# Shaping a nanobody against a coral death domain protein

The target, a death domain-containing protein from Stylophora pistillata: MKDSLAYRGDDQEHANFYANQQPVTSGSGKPQFKQGTPSDDELEHLASNLGDAWKTLGRRLRIKDPKLEEIRQSNEVLSEKGYQMLRHWKGVKGSDATYQILGQALQHVLVNLRELAEEFCYEQQ

The starting nanobody: QVQLVESGGGLVQAGGTLKLSCAASGSTSGINYMAWYRQAPGKQRELVASILNSRLIMYADSVKGRFTISKDNAENTLYLRMNSLKPEDTAVYYCKAAAFGSSDDYEYWGQGTQVTVSS

Predicted starting complex, target first:
Amino acid sequence: MKDSLAYRGDDQEHANFYANQQPVTSGSGKPQFKQGTPSDDELEHLASNLGDAWKTLGRRLRIKDPKLEEIRQSNEVLSEKGYQMLRHWKGVKGSDATYQILGQALQHVLVNLRELAEEFCYEQQ
Amino acid sequence: QVQLVESGGGLVQAGGTLKLSCAASGSTSGINYMAWYRQAPGKQRELVASILNSRLIMYADSVKGRFTISKDNAENTLYLRMNSLKPEDTAVYYCKAAAFGSSDDYEYWGQGTQVTVSS
Repeated sequence: MKDSLAYRGDDQEHANFYANQQPVTSGSGKPQFKQGTPSDDELEHLASNLGDAWKTLGRRLRIKDPKLEEIRQSNEVLSEKGYQMLRHWKGVKGSDATYQILGQALQHVLVNLRELAEEFCYEQQ
Repeated sequence: QVQLVESGGGLVQAGGTLKLSCAASGSTSGINYMAWYRQAPGKQRELVASILNSRLIMYADSVKGRFTISKDNAENTLYLRMNSLKPEDTAVYYCKAAAFGSSDDYEYWGQGTQVTVSS
């Protein structure tokens, strides 16, 4: 599997554990995180794609469970729960709320949203 | 420098259809986000629909199923097709373009186009 990672057609690799890892490649194919922090607009877009994973992602971003429960109770719409969680994270971390941190959290085995990480947090190729 | 020019607004009866256009010109090569916002009198500007990286589309809940956002990359023009219009869709509609995830994020806004939906 190659090229446009979030949406690509297939090669034949693609199902065993080391085929699911993202290798570091040499040369111009090397994936790089975007610099800086995600905009609120990008976080809103991401939240609309998180679904039920929003709380698990929040834990990887080190938001405490009482805060996650507060967000769950205060918002009816699922995408808004994700958005408020991400806004809380960004508000707490400030300039440390980087694409790298977010991308690594999205790729965590318990979150397992690699395609979103590649779309939202890496430089597009 | 990027310029955004909206067109296609107007007066329409409830249930009607309008198609808004936003033509982008200038130094557009870094833009990876385009969106429609709207602002009704006395209310805050709100997101209506957006496209990120020319393919990830999001809609506000209030317009899902009625509005369709699209972009013509060759013409560098963003569209919003609005079907089944309601009086509560009455607002000034603004086009936004932005470059996110670079060393220097930047954004641009159009002047807006009025949409009025009569009952």

The site centres on the target's helical residues Asp41, Glu42, Glu44, His45 and Ser48, together with Tyr99, Glu119, Phe120 and nearby loops. Numbering runs sequentially along each chain, without an antibody scheme.

Every structure and effect on binding here is a computed estimate, and none has been measured. Each step mutates the incumbent, the best nanobody so far, and is compared with it.

## Facing Asp41, His45 and Glu119

Is Y33G likely to reinforce the interaction? No, it is predicted to undermine it. In the binder's CDR1, Tyr33 rests against the target's Asp41, and with glycine there the complex has no reliable placement. Removing the ring probably takes away a supporting surface and loosens the loop.

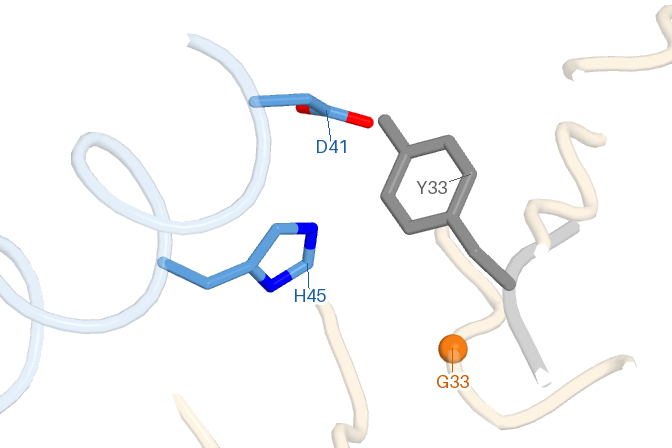
Y33G beside the target's Asp41 and His45, with the old side chain gray, the new residue orange and target residues blue. In every panel, a dashed line is a polar contact in that particular model; a bond that most other predictions lack is treated as absent in the text.

Would you class S50L as affinity-enhancing, affinity-reducing or neutral? Affinity-reducing, by prediction. Ser50 in CDR2 hydrogen-bonds to the target's His45. Leucine is larger and has no hydroxyl to make that bond, which may be why the variant's docking is uncertain.

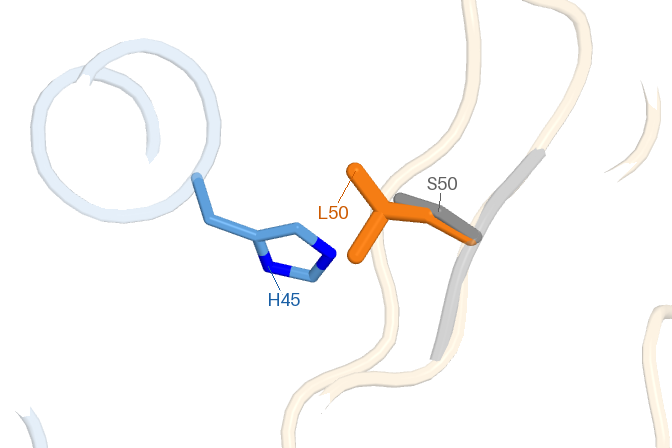
S50L near the target's His45, with the variant overlaid on the earlier pose.

Is it true that the I51H variant and the incumbent bind about equally? No, the variant is expected to bind worse, and it finds no settled position. Ile51 in CDR2 only grazes the target's His45, so contacts explain little. A polar ring may disturb the nanobody's own packing.

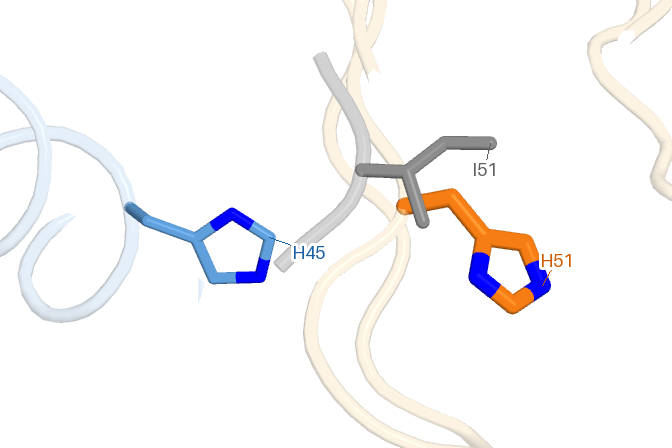
I51H and the target's His45.

Does R55E help, hurt or do neither? It is predicted to hurt. Arg55 in CDR2 forms a salt bridge with the target's Glu119. Glutamate gives up that pairing and could repel the former partner, and no convincing complex emerges.

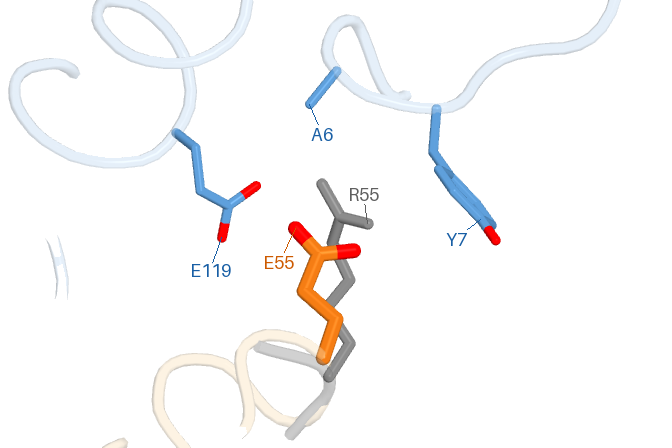
R55E overlaid on the earlier pose, with the target's Ala6, Tyr7 and Glu119.

## Along the target's Asp41 to Ser48 helix

Is M58H likely to strengthen binding? No, it probably leaves it as is. Met58 in CDR2 lies across the target's Glu44, His45 and Ser48. Histidine keeps the latter two and adds a hydrogen bond to Ser48, while the binder's Leu47 takes up contact with Glu44. The exchange seems roughly even, and Met58 stays.

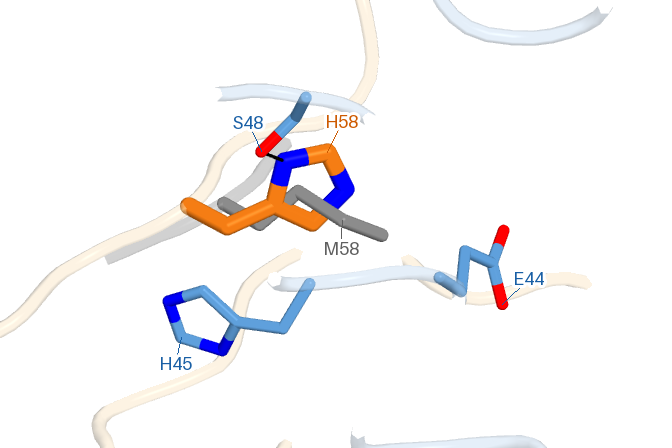
M58H beside the target's Glu44, His45 and Ser48.

How would you classify F100I? It is computed to reduce affinity. Phe100 in CDR3 covers the target's Ser39, Asp41 and Glu42, whereas the isoleucine variant cannot be placed with confidence. Both residues are hydrophobic, so the broad, flat shape of the ring may be what matters.

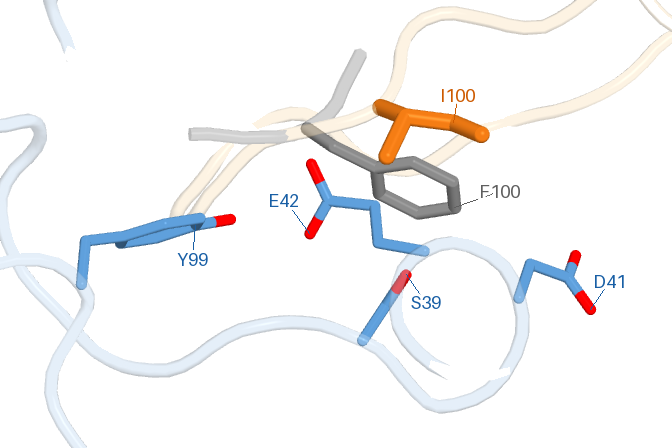
F100I with the target's Ser39, Asp41, Glu42 and Tyr99.

Does a variant with both S50L and S103H match the incumbent? No, its predicted binding is weaker, and its orientation is doubtful. Ser103 in CDR3 only brushes the target's Gln35. Leucine at 50, which cannot hydrogen-bond to the target's His45, was already unfavorable alone, so the effect of His103 remains unknown.

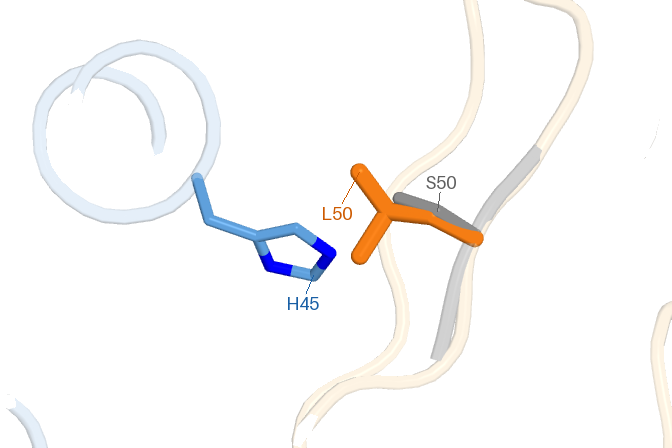
S50L from the double mutant, superposed on the earlier pose near the target's His45.

Is F100K helpful, harmful or neutral? Harmful, as modelled. A positive charge might seem to suit the target's Asp41 and Glu42, yet no dependable arrangement results. Like isoleucine, lysine lacks an aromatic face, and its charge apparently cannot make up for that.

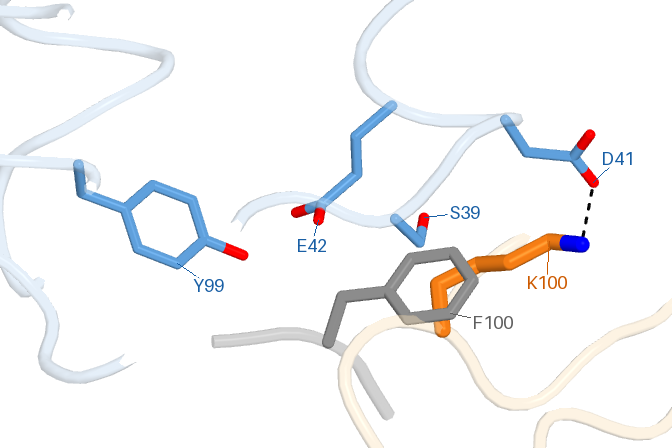
F100K with the target's Ser39, Asp41, Glu42 and Tyr99.

## CDR2 between the target's His45 and Glu119

Is I51F likely to reinforce the interaction? No, little change is expected, and Ile51 stays. Phenylalanine remains at the fringe of the target's His45. The binder's Leu52 gains contact with the target's Glu42, while its Asn53 loses a hydrogen bond to Glu119. Since this ring is tolerated, histidine's trouble at 51 is more plausibly polarity than size.

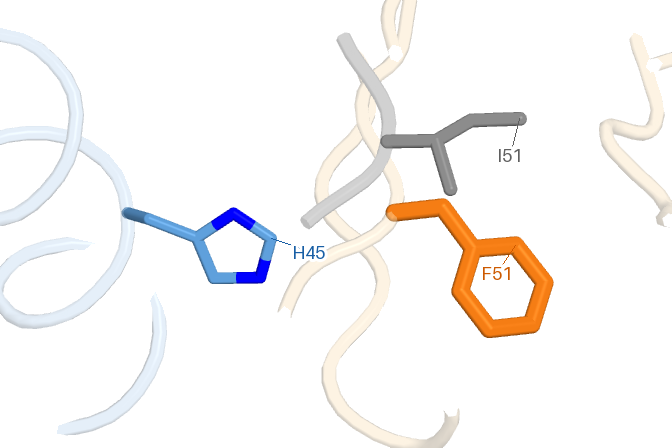
I51F and the target's His45.

Does R55T enhance affinity, reduce it or leave it alone? It is predicted to reduce it, leaving the binding geometry unresolved. Threonine is short and uncharged, so it neither pairs with the target's Glu119 as arginine does nor repels it. Together with R55E, this suggests that losing the salt bridge is costly in itself.

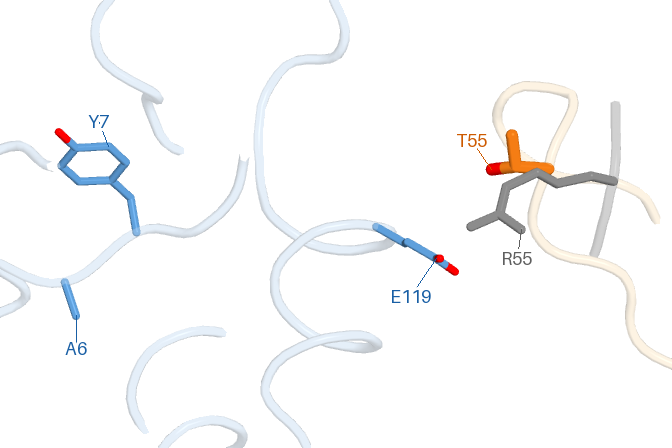
R55T with the target's Ala6, Tyr7 and Glu119.

Do S50N and L56Y together bind about as well as the incumbent? No, the prediction is worse, with no trustworthy docking. Ser50 hydrogen-bonds to the target's His45, and Leu56 in CDR2 leans on its Glu119 and Phe120. Both replacements are larger and might crowd these contacts, but their effects cannot be separated.

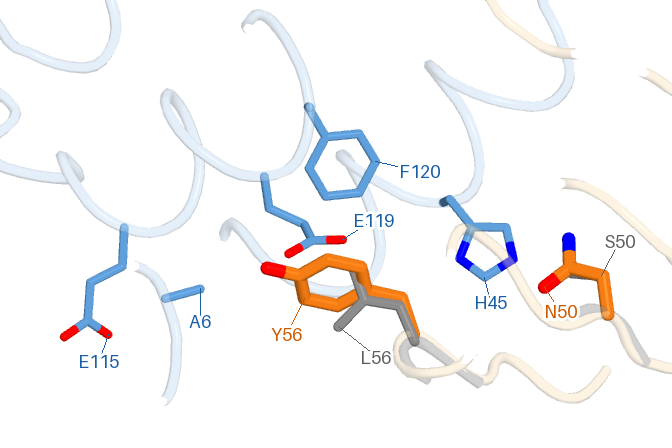
S50N and L56Y laid onto the earlier pose, near the target's His45, Glu119 and Phe120.

## Around the target's Asp41 and Glu42

How would you rate Y33F combined with F100Y? The pair is predicted to help greatly and becomes the incumbent. Phe33 still rests on the target's Asp41. Tyr100 keeps the packing on Ser39, Asp41 and Glu42, and its hydroxyl can now hydrogen-bond to Asp41. The binder's Gly101 also gains a backbone-to-backbone bond with the target's Gln35. Keeping both rings while adding polar links is a plausible explanation, though neither mutation can be credited alone.

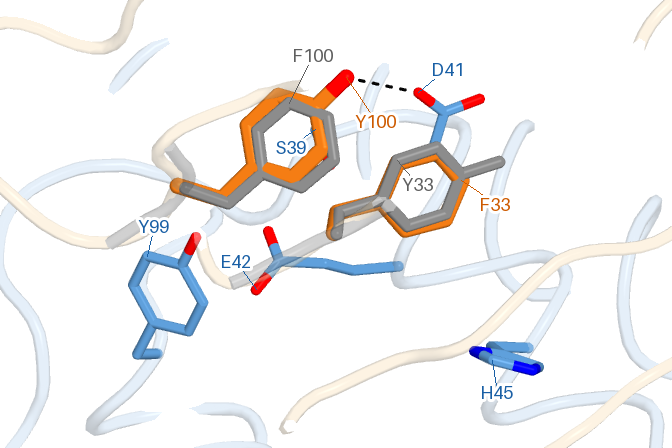
Y33F and F100Y with the target's Ser39, Asp41, Glu42, His45 and Tyr99.

Is L52F likely to strengthen the new incumbent's hold? No, it is expected to weaken it severely. Leu52 in CDR2 sits against the target's Phe120, and phenylalanine reaches Glu42 and His45 as well. The wider contact does not explain the loss, although the ring may be too bulky for the space.

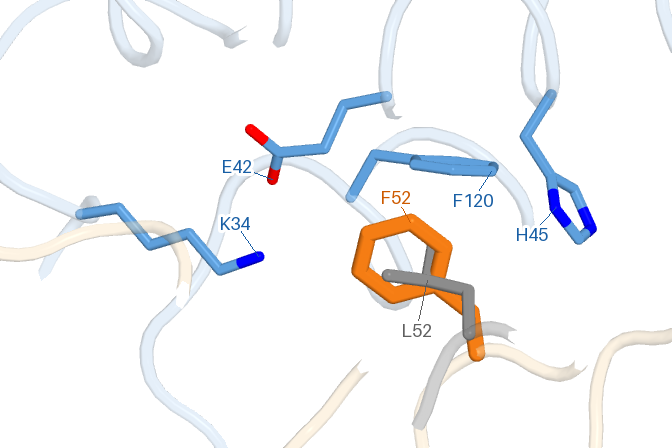
L52F among the target's Lys34, Glu42, His45 and Phe120.

Where would you class F33V with Y100F? As strongly affinity-reducing in the prediction, with no clear fit to the target. Phe100 cannot make tyrosine's hydrogen bond to the target's Asp41, and Val33 offers that residue less surface. The starting design docks with Phe100, which casts suspicion on losing the ring at 33, but this step does not isolate it.

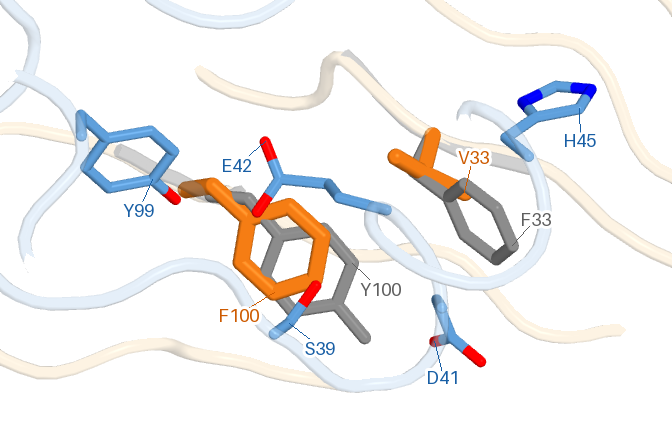
F33V and Y100F overlaid on the earlier pose, with the target's Ser39, Asp41, Glu42 and His45.

## Beside the target's His45 and Ser48

Is a variant with M34V and M58A the incumbent's equal? No, it is modelled as binding worse. Position 34 in CDR1 makes no consistent target contact with either side chain. Ala58 keeps Met58's contact with the target's His45 but loses Ser48. The nanobody shifts, and its Leu56 meets the target's Leu116. Valine might alter the nanobody's core, but either mutation could be responsible.

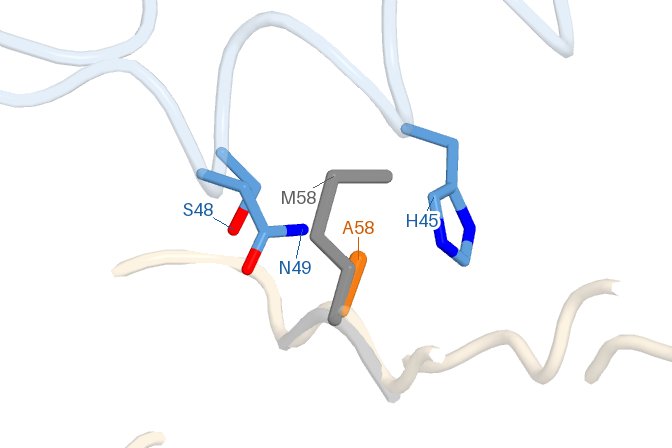
M58A near the target's His45, Ser48 and Asn49, with the old binder laid onto the new pose.

Does L56N help, hurt or do neither? It is predicted to help and is carried forward. Leu56 packs against the target's Glu119 and Phe120 and bonds to His45 through its backbone. Asparagine keeps the backbone bond and trades that packing for contact with His45, including a side-chain hydrogen bond. A compact amide seems to suit this polar neighbor.

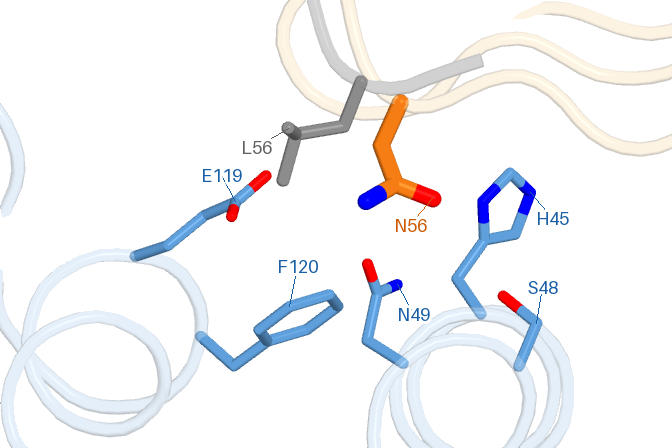
L56N with the target's His45, Ser48, Asn49, Glu119 and Phe120.

Is M58A on its own likely to reinforce the interaction? Yes, by prediction, and it joins the incumbent. Alanine gives up Met58's contacts with the target's Glu44 and Ser48 but keeps His45. Elsewhere, the binder's Tyr59 gains a backbone hydrogen bond to Ser48, Phe33 meets His45, and Lys96 packs against Asp41. The smaller side chain may let the surfaces settle together. The earlier M58A variant had Val34 and lacked Asn56, so either difference could explain the contrast.

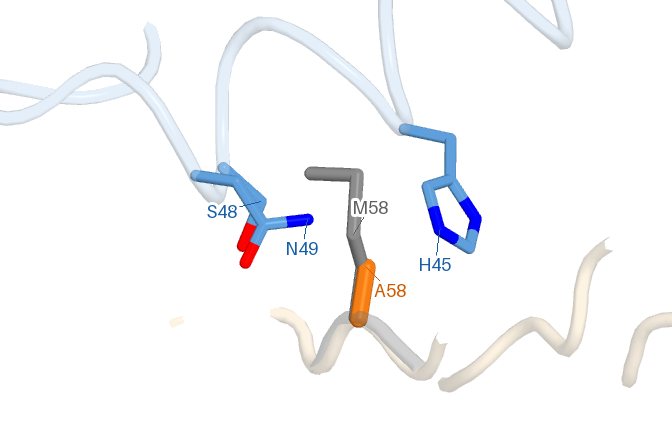
M58A beside the target's His45, Ser48 and Asn49, with the old binder superposed on the new pose.

## The whole interface

The best design overall carries Y33F, L56N, M58A and F100Y: QVQLVESGGGLVQAGGTLKLSCAASGSTSGINFMAWYRQAPGKQRELVASILNSRNIAYADSVKGRFTISKDNAENTLYLRMNSLKPEDTAVYYCKAAAYGSSDDYEYWGQGTQVTVSS

It is predicted to bind far better than the starting nanobody, with a confidently modelled interface.

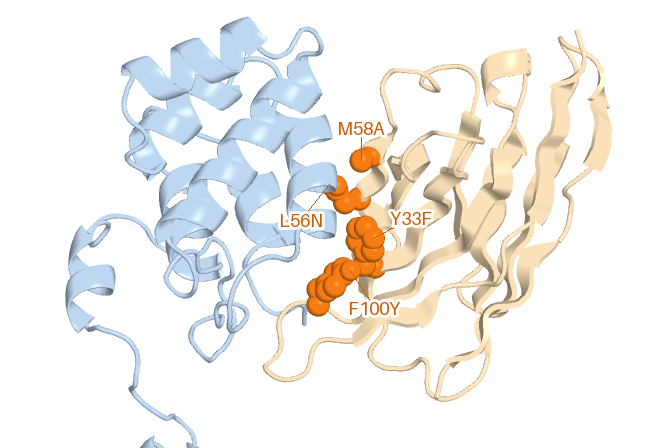
The final complex, with the target pale blue, the binder pale orange and the side chains that differ from the start as orange spheres.

## What the target wants

Around the target's Asp41, the predictions favor aromatic rings at binder positions 33 and 100, with Phe33 and Tyr100 the best pairing tried. The binder's Tyr37 hydrogen-bonds to Asp41 and Lys96 forms a salt bridge with it, though neither was varied.

At the target's His45 and Ser48, they favor compact side chains: Ser50 and Asn56 for hydrogen bonds to His45 and, alongside Asn56, a small Ala58. At the target's Glu119 and Phe120, they favor the positive Arg55 and the moderately sized Leu52, with the unvaried Asn53 supplying hydrogen bonds to Glu119. Position 51 appears to need a hydrophobic residue.

The predictions argue against removing either aromatic ring, replacing Arg55 with an acidic or short neutral residue, and placing leucine at 50, histidine at 51 or phenylalanine at 52. On this acidic surface, they favor a positive charge or a larger side chain only where its shape also fits.